Client: The target is an ANTAR domain-containing protein from Actinomycetota, with this sequence: MENREIELGTVEEASVAVARLLAVTHATYERRAQLEHALQSRIAIEQAKGVVAERYGLDLDDAFQLIRRAARTNRMKLHDLVGAIKPGEPSPPELVAVVSDGESV

The starting nanobody is: EVQLLESGGGEVQPGGSLRLSCAASGFSDDDSTQSWYRQAPGKQREWVSHIKGDGTTKYAESVKGRFTISRDNAKNTLYLQMSSLRAEDTAVYYCARIRTDDGGFFLVWGQGTLVTVKP

This is the structural model for those sequences.
Amino acid sequence: MENREIELGTVEEASVAVARLLAVTHATYERRAQLEHALQSRIAIEQAKGVVAERYGLDLDDAFQLIRRAARTNRMKLHDLVGAIKPGEPSPPELVAVVSDGESV
Amino acid sequence: EVQLLESGGGEVQPGGSLRLSCAASGFSDDDSTQSWYRQAPGKQREWVSHIKGDGTTKYAESVKGRFTISRDNAKNTLYLQMSSLRAEDTAVYYCARIRTDDGGFFLVWGQGTLVTVKP
Repeated sequence: MENREIELGTVEEASVAVARLLAVTHATYERRAQLEHALQSRIAIEQAKGVVAERYGLDLDDAFQLIRRAARTNRMKLHDLVGAIKPGEPSPPELVAVVSDGESV
Repeated sequence: EVQLLESGGGEVQPGGSLRLSCAASGFSDDDSTQSWYRQAPGKQREWVSHIKGDGTTKYAESVKGRFTISRDNAKNTLYLQMSSLRAEDTAVYYCARIRTDDGGFFLVWGQGTLVTVKP
């Protein structure tokens, strides 16, 4: 027999099962890291929207549009501007410029 | 051409009252939100109050119960009735309207009118 062949077959099956478990574990860890990063990015945007909405008396959607306009006007990435909008701190110059410079003719 | 012109500022004693006006011309939008902001020396401009197209009003916590926003659509004029004025109300007051174009949301501003509350 075949104990050696059965034993080798069992070791082979166990090796495949371990490799699958390691692959699933790795994929799960990477997916969690991706989801956590996306959540933290979304939290930063929503916090900035809330700060701007309260500071300038705007609805949340209008606050977001103002932030987007400020980023576009200053050729900034949205996340860079959002990171500069903090509670208890003055508005960043790029946002102040859009609020203060509104259309005048 | 689009213009907003504030008036009615001046010097007043604490506890006094003032009424600010904002005359608008050149606007075709009847339903835009109309707002008051103020800027004290050395500070950033802050929101005071708004009135929406449907007549809904809102106030910053610091002015609730003392200031009243209103408008006269026939005269295209926005008002801010200020009562029980305090030294911390000293600022340049600006009216503003929200506008939207292809580039999105922006604000149109007046030149401002100075309110000084003397001790």

How does it sit on the target?

Consultant: All structures and binding outcomes here come from computation, not measurement. Numbering is sequential along each chain, without an antibody scheme.

In the binder's framework, Tyr37 and Trp47 rest against target Tyr56, Gln44 meets target Pro90 and Ser91, and Trp109 covers target Val99 and Ser100. In CDR2, His50 hydrogen-bonds to the backbone of target Gly57, and Lys52 forms a salt bridge with target Asp59. In CDR3, Phe105 lies across target Leu58, Asp62, Gln65 and Leu66, while Asp101, Phe106 and the loop's backbone engage target Arg69. This design is our first baseline.

Client: The first trial is I98V/F106Q/L107H. Binder Phe106 leans on target Arg69, while Ile98 and Leu107 only graze the surface. What happens?

Consultant: Predicted affinity is about the same, so the baseline stays. Binder His107 makes a backbone hydrogen bond with target Glu103, and the framework gains contact with target Val96 and Val105. Target Arg69, however, loses its salt bridge and aromatic packing. The gains and losses may cancel.

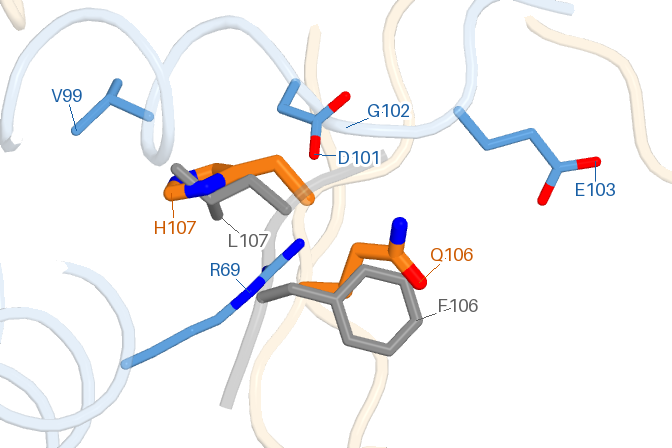
L107H and F106Q near target Arg69, Val99 and Glu103, with old side chains gray, new ones orange and target residues blue. Throughout, dashed lines are the polar contacts of just the one model drawn; a bond that most other predictions lack is treated as absent in the text.

Client: What about D101Q/F106H? Both old residues contact target Arg69, the aspartate through a salt bridge.

Consultant: Binding is predicted to be essentially unchanged, and neither edit is kept. Binder His106 still lies against the arginine, but the salt bridge and some backbone hydrogen bonds disappear. A new bridge from binder Lys58 to target Glu54 may compensate.

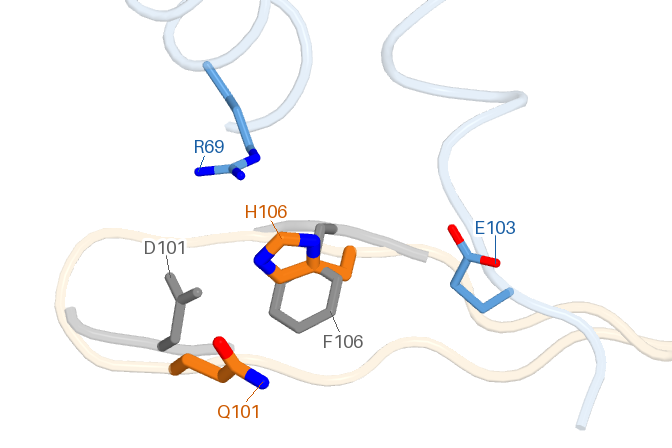
F106H and D101Q beside target Arg69 and Glu103.

Client: Next is K52H/F105Y/L107S. Binder Lys52 pairs with target Asp59, Phe105 covers the target's Leu58 and Leu66, and Leu107 brushes target Val99.

Consultant: This variant is predicted to bind worse. It has no reliable pose, so its new contacts are unknown. Losing the charge pair or bringing a hydroxyl near the leucines could each be costly.

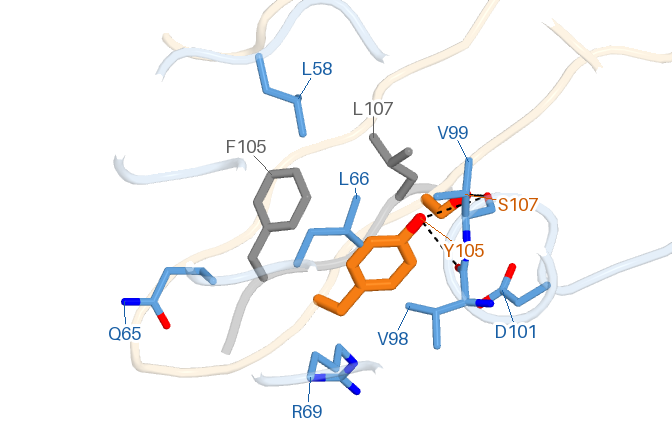
F105Y and L107S with target Leu58, Leu66, Arg69 and Val99.

Client: And G103T/F105Y/L107Q? Besides the same phenylalanine and leucine, it replaces binder Gly103, whose backbone bonds to target Arg69 and Arg72.

Consultant: Predicted affinity decreases, and the binder's placement is uncertain. Threonine may restrict a turn that glycine allows. F105Y is again a suspect, though it is not tested alone.

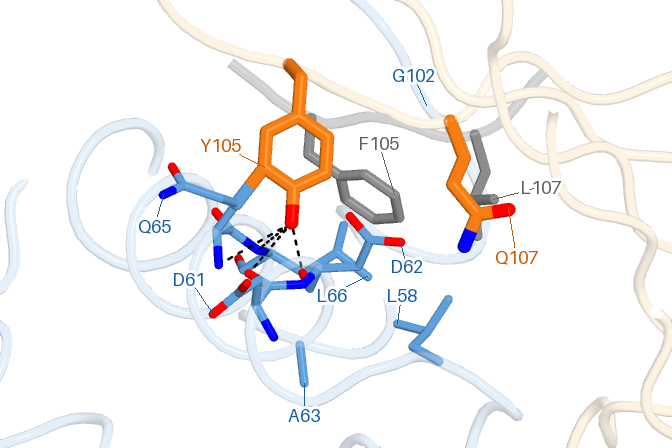
F105Y and L107Q with target Leu58, Asp62, Gln65 and Leu66.

Client: G104Y/F105V/L107R changes that pair again, along with binder Gly104, another backbone partner of target Arg69. How does it fare?

Consultant: The edits are predicted to destabilize the complex, with no dependable geometry to inspect. Valine probably covers less of the target's leucines than phenylalanine does, and arginine brings charge toward a nonpolar surface.

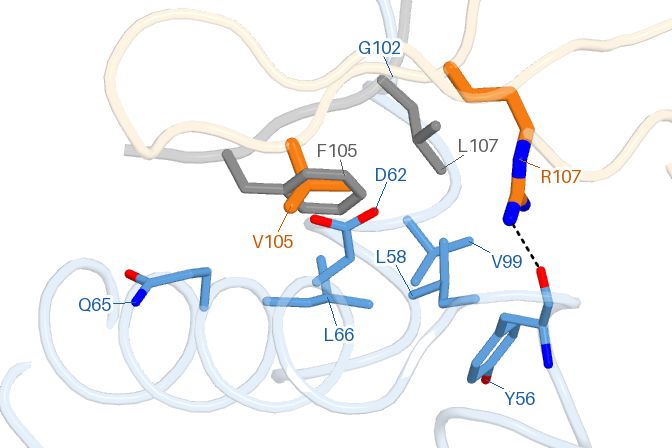
F105V and L107R with target Leu58, Leu66 and Val99.

Client: What does K52T/F105E do? It replaces the lysine paired with target Asp59 and the ring lying over target Leu58, Asp62 and Leu66.

Consultant: It is predicted to impair binding, and no clear pose emerges. Electrostatics offers a plausible reason: the binder loses a positive charge and gains a negative one opposite the target's aspartates. Glutamate also suits leucines poorly.

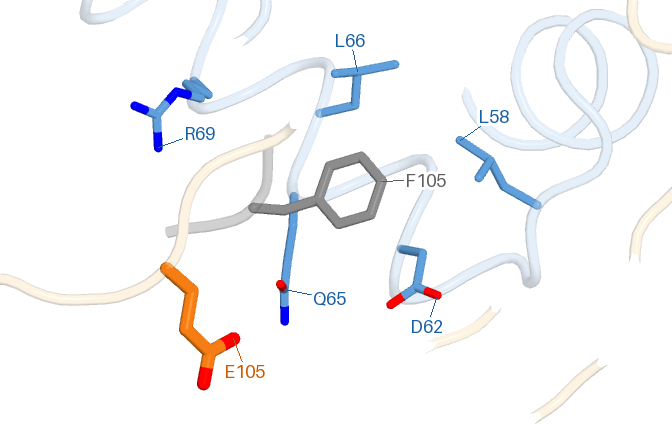
F105E laid onto the earlier design's pose, with target Leu58, Asp62 and Leu66.

Client: Then comes F106Y/L107Y. Binder Phe106 rests on target Arg69, and Leu107 skims target Val99, Gly102 and Glu103.

Consultant: Predicted affinity increases, and this becomes the baseline. Binder Tyr107 settles against target Val99, while Tyr106 only grazes target Arg69 and Phe105 loses its backbone bond to that arginine. The larger ring at 107 may fill space that leucine leaves open, although the two edits cannot be separated.

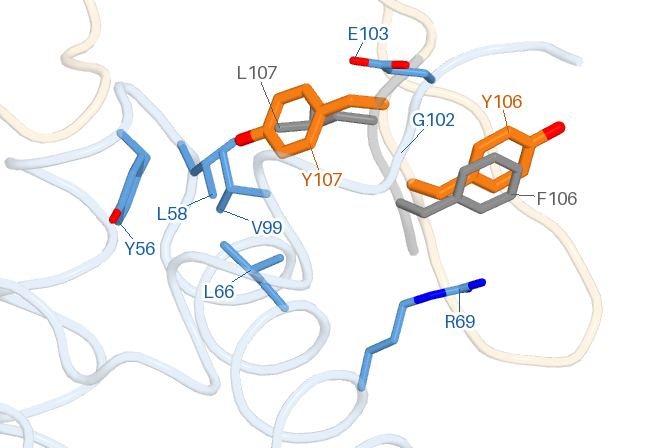
L107Y and F106Y among target Leu58, Leu66, Arg69 and Val99.

Client: How about K58Y/V108Y? In this baseline, binder Lys58 lightly touches target Glu54, and binder Val108 has no steady partner.

Consultant: The pair is predicted to bind worse, and its pose is unresolved. The sparse contacts of the old residues do not explain the loss.

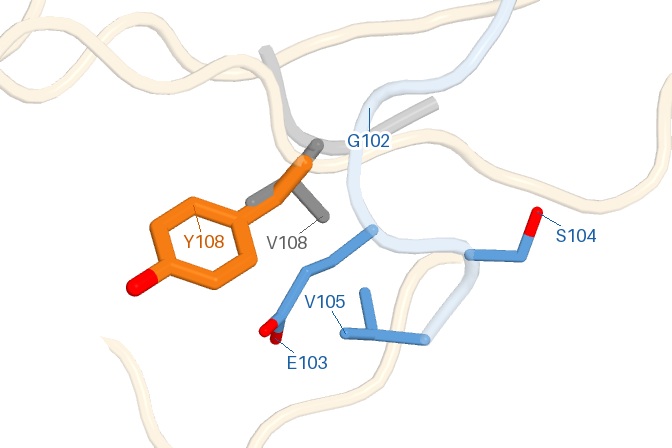
V108Y near target Gly102, Glu103, Ser104 and Val105.

Client: K58Y/Y107W repeats that lysine edit and replaces the tyrosine resting on target Val99. What is the result?

Consultant: Predicted affinity decreases sharply, leaving no trustworthy pose. Tryptophan may be too bulky here. But K58Y appears in both this trial and the previous one, so removing a positive charge near target Glu54 could also matter.

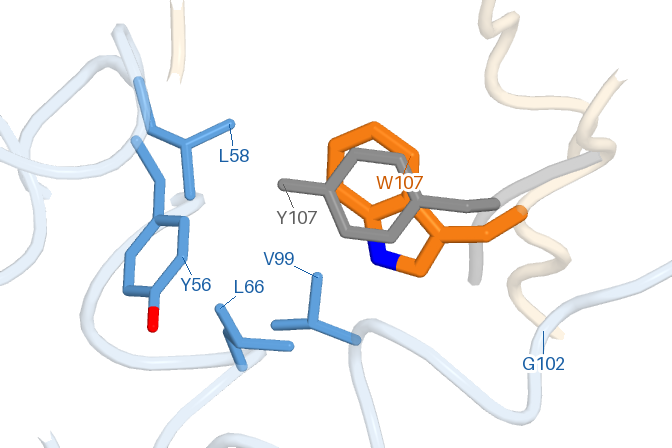
Y107W laid onto the earlier design's pose, with target Tyr56, Leu58, Leu66 and Val99.

Client: What of K52N/Y106Q? Binder Lys52 bridges to target Asp59, and Tyr106 just reaches target Arg69.

Consultant: Together they are predicted to destabilize the complex severely. The new contacts cannot be read with confidence. I suspect the lost salt bridge, since glutamine at 106 is tolerated in the first trial, though among different neighbors.

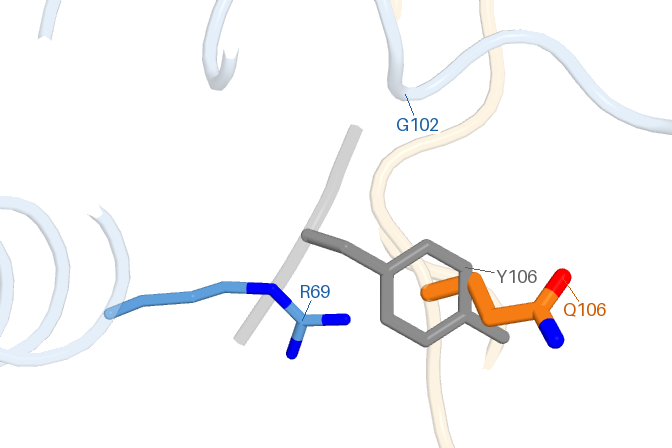
Y106Q laid onto the earlier design's pose, beside target Arg69 and Gly102.

Client: Next is I98Y/F105S/Y106F. Binder Ile98 grazes target Leu58, Phe105 spans the leucine patch, and Tyr106 brushes target Arg69.

Consultant: This one is predicted to bind far worse, with no settled placement. Small, polar serine probably leaves the patch uncovered, and tyrosine at 98 might crowd the loop. Y106F simply restores the starting residue.

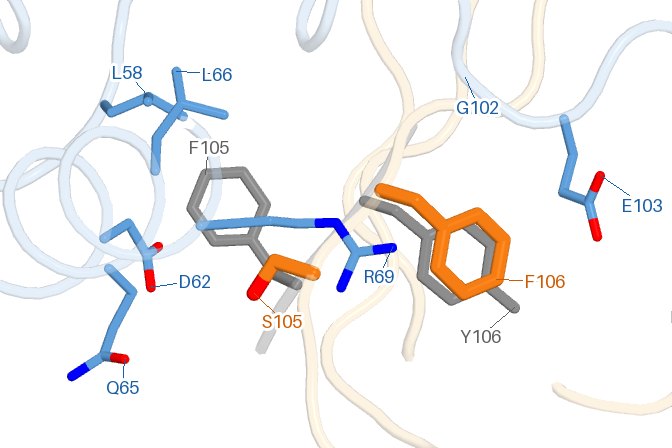
F105S and Y106F with target Leu58, Asp62, Leu66 and Arg69.

Client: And D101E/G104M/F105Q? Binder Asp101 and Gly104 both hold target Arg69, next to Phe105 on the leucine patch.

Consultant: These are predicted to impair binding greatly, and the model finds no convincing arrangement. Glutamate keeps the charge, so the likelier costs are a polar amide replacing the ring or methionine disturbing the loop.

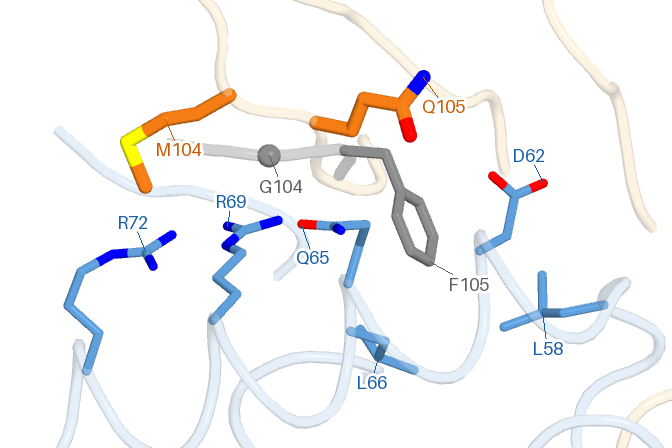
F105Q and G104M with target Leu58, Leu66, Arg69 and Arg72.

Client: Y106V/Y107R/V108M rewrites a stretch whose only firm contact is binder Tyr107 against target Val99. What follows?

Consultant: There is a large decrease in predicted affinity. Without a reliable pose I can only infer why, but charged arginine seems a poor substitute for a ring against valine. The flanking edits may also reshape the loop.

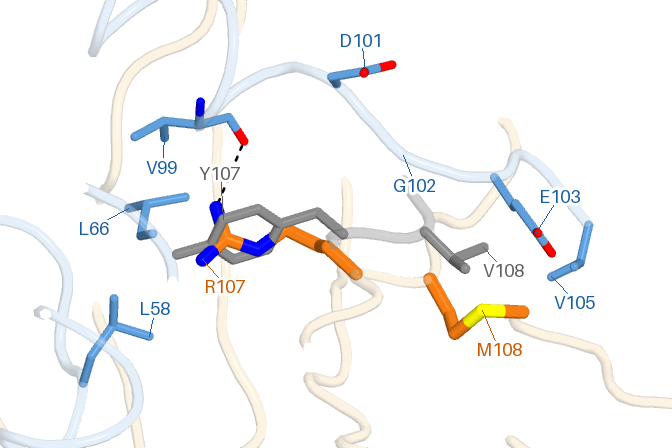
Y107R and V108M with target Leu58, Leu66, Val99 and Glu103.

Client: What about I98L/Y107F? Binder Ile98 sits at the edge of target Leu58, and Tyr107 lies on target Val99.

Consultant: They are predicted to improve binding, and both enter the baseline. Binder Phe107 keeps target Val99, reaches target Leu66 and forms a backbone hydrogen bond with target Glu103. Binder Leu98 still makes only light contact. Dropping the hydroxyl plausibly lets the ring sit further into nonpolar surroundings, though the leucine may help position it.

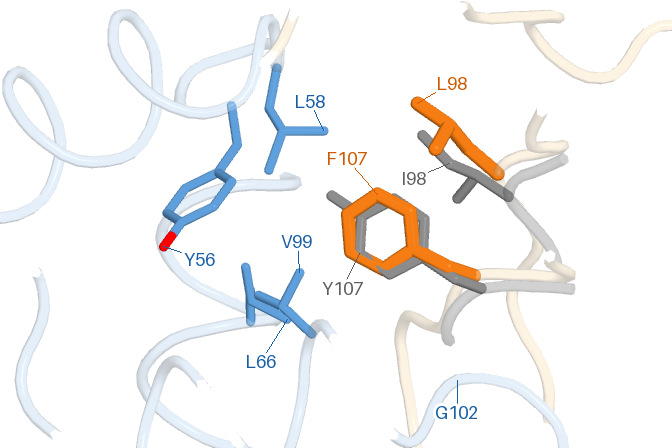
Y107F and I98L among target Tyr56, Leu58, Leu66 and Val99.

Client: Then F105Y/F107V. Binder Phe105 covers target Leu58, Asp62 and Leu66, while Phe107 covers target Leu66 and Val99.

Consultant: The variant is predicted to bind much worse, and its position on the target is undetermined. Adding a hydroxyl to one ring while removing its neighbor probably disrupts a shared hydrophobic contact.

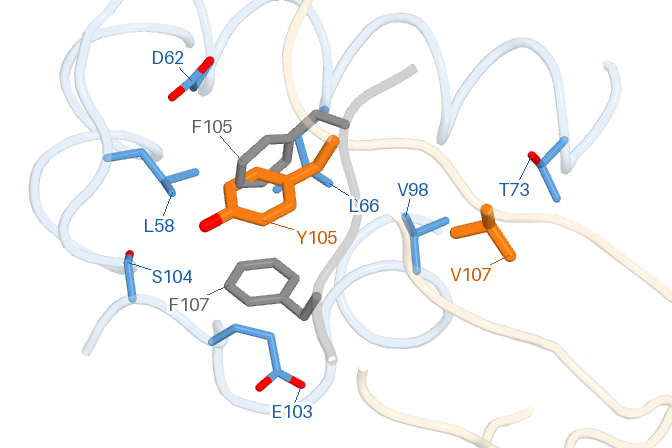
F105Y and F107V with target Leu58, Asp62, Leu66 and Glu103.

Client: How does D29Y/T57I/G104V fare? Binder Asp29 and Thr57 have no steady target contact, and Gly104 now only grazes target Arg69.

Consultant: The combination is predicted to stabilize the complex, so all three edits carry forward. Binder Tyr29 and Ile57 still lack steady partners, and Val104 brushes target Gln65 and Arg69. Elsewhere, binder Phe107 gains target Leu58, while CDR3 gives up contacts with target Arg69, Arg72 and Glu103. Valine may bias the loop toward a shape that seats Phe107, but the contacts do not clearly explain the gain.

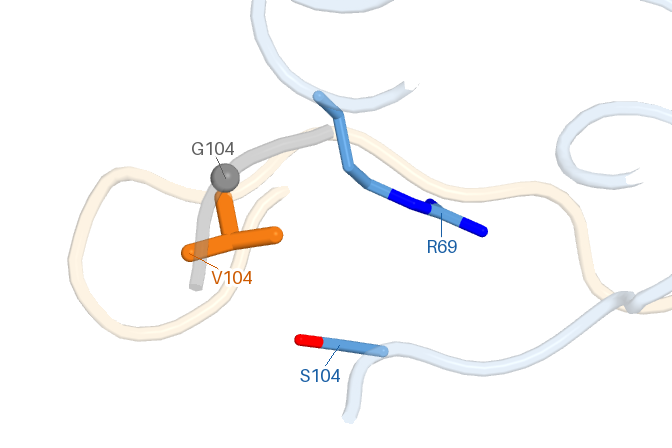
G104V with target Arg69 and Ser104.

Client: What happens with F105V/Y106Q? Binder Phe105 lies on target Leu58, Asp62 and Leu66, and Tyr106 skims target Arg69 and Glu103.

Consultant: Predicted affinity decreases. Here the pose is readable: binder Val105 keeps the backbone hydrogen bond to target Arg69 but loses the side-chain packing, and Gln106 makes only glancing contacts. That suggests valine is too short to reach the patch.

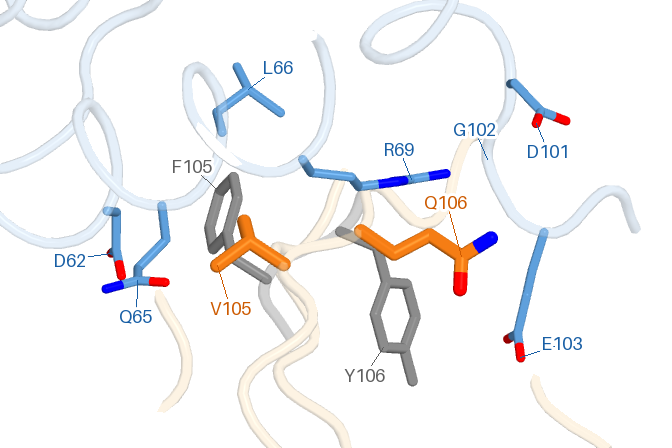
F105V and Y106Q with target Asp62, Leu66, Arg69 and Glu103.

Client: And G103L/F105L/Y106L? It changes the same two rings plus binder Gly103, which lightly touches target Gln65.

Consultant: It is predicted to impair binding, so the baseline stands. Binder Leu105 retains the phenylalanine's partners, and Leu103 and Leu106 remain peripheral. Binder Val104 now presses on target Arg69, but Phe107 loses target Leu58. Perhaps a ring at 105 also supports its neighbor, though any of these edits could shift the loop.

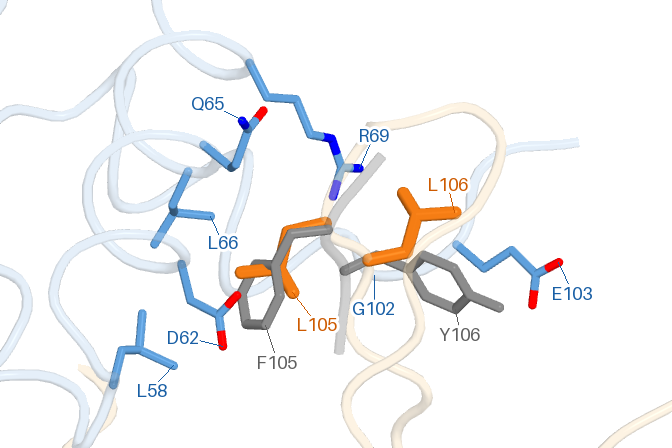
F105L and Y106L with target Leu58, Asp62, Leu66 and Arg69.

Client: Which design comes out best overall?

Consultant: The one carrying D29Y/T57I/I98L/G104V/F106Y/L107F. It is predicted to bind far better than the start, with moderate confidence in the modelled interface. Its sequence is: EVQLLESGGGEVQPGGSLRLSCAASGFSYDDSTQSWYRQAPGKQREWVSHIKGDGTIKYAESVKGRFTISRDNAKNTLYLQMSSLRAEDTAVYYCARLRTDDGVFYFVWGQGTLVTVKP

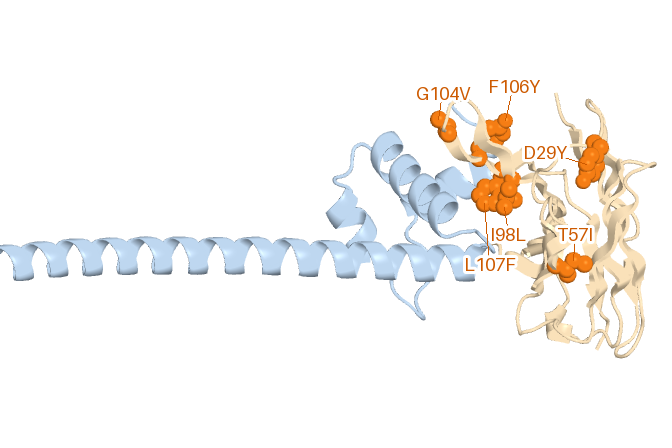
The final complex, with the target pale blue, the binder pale orange and side chains that differ from the start as orange spheres.

Client: So what does this target want from a binder?

Consultant: The predictions favor hydrophobic cover over target Leu58, Leu66 and Val99, supplied by phenylalanines at binder positions 105 and 107, with Leu98 alongside. They also favor keeping binder Lys52 opposite target Asp59. Binder Tyr37, Gln44, Trp47, His50 and Trp109 complete the interface through packing and hydrogen bonds to the target's backbone, though no trial tests them. Binder positions 101 and 106, near target Arg69, look more forgiving.

They disfavor replacing binder Phe105, even with tyrosine or leucine, and removing Lys52 or swapping Lys58 for tyrosine. At binder position 107, tyrosine appears in an improved design and histidine in a neutral one, while serine, valine, glutamine, arginine and tryptophan appear only in designs predicted to bind worse. Every trial combines edits, so these preferences are inferred from recurring patterns.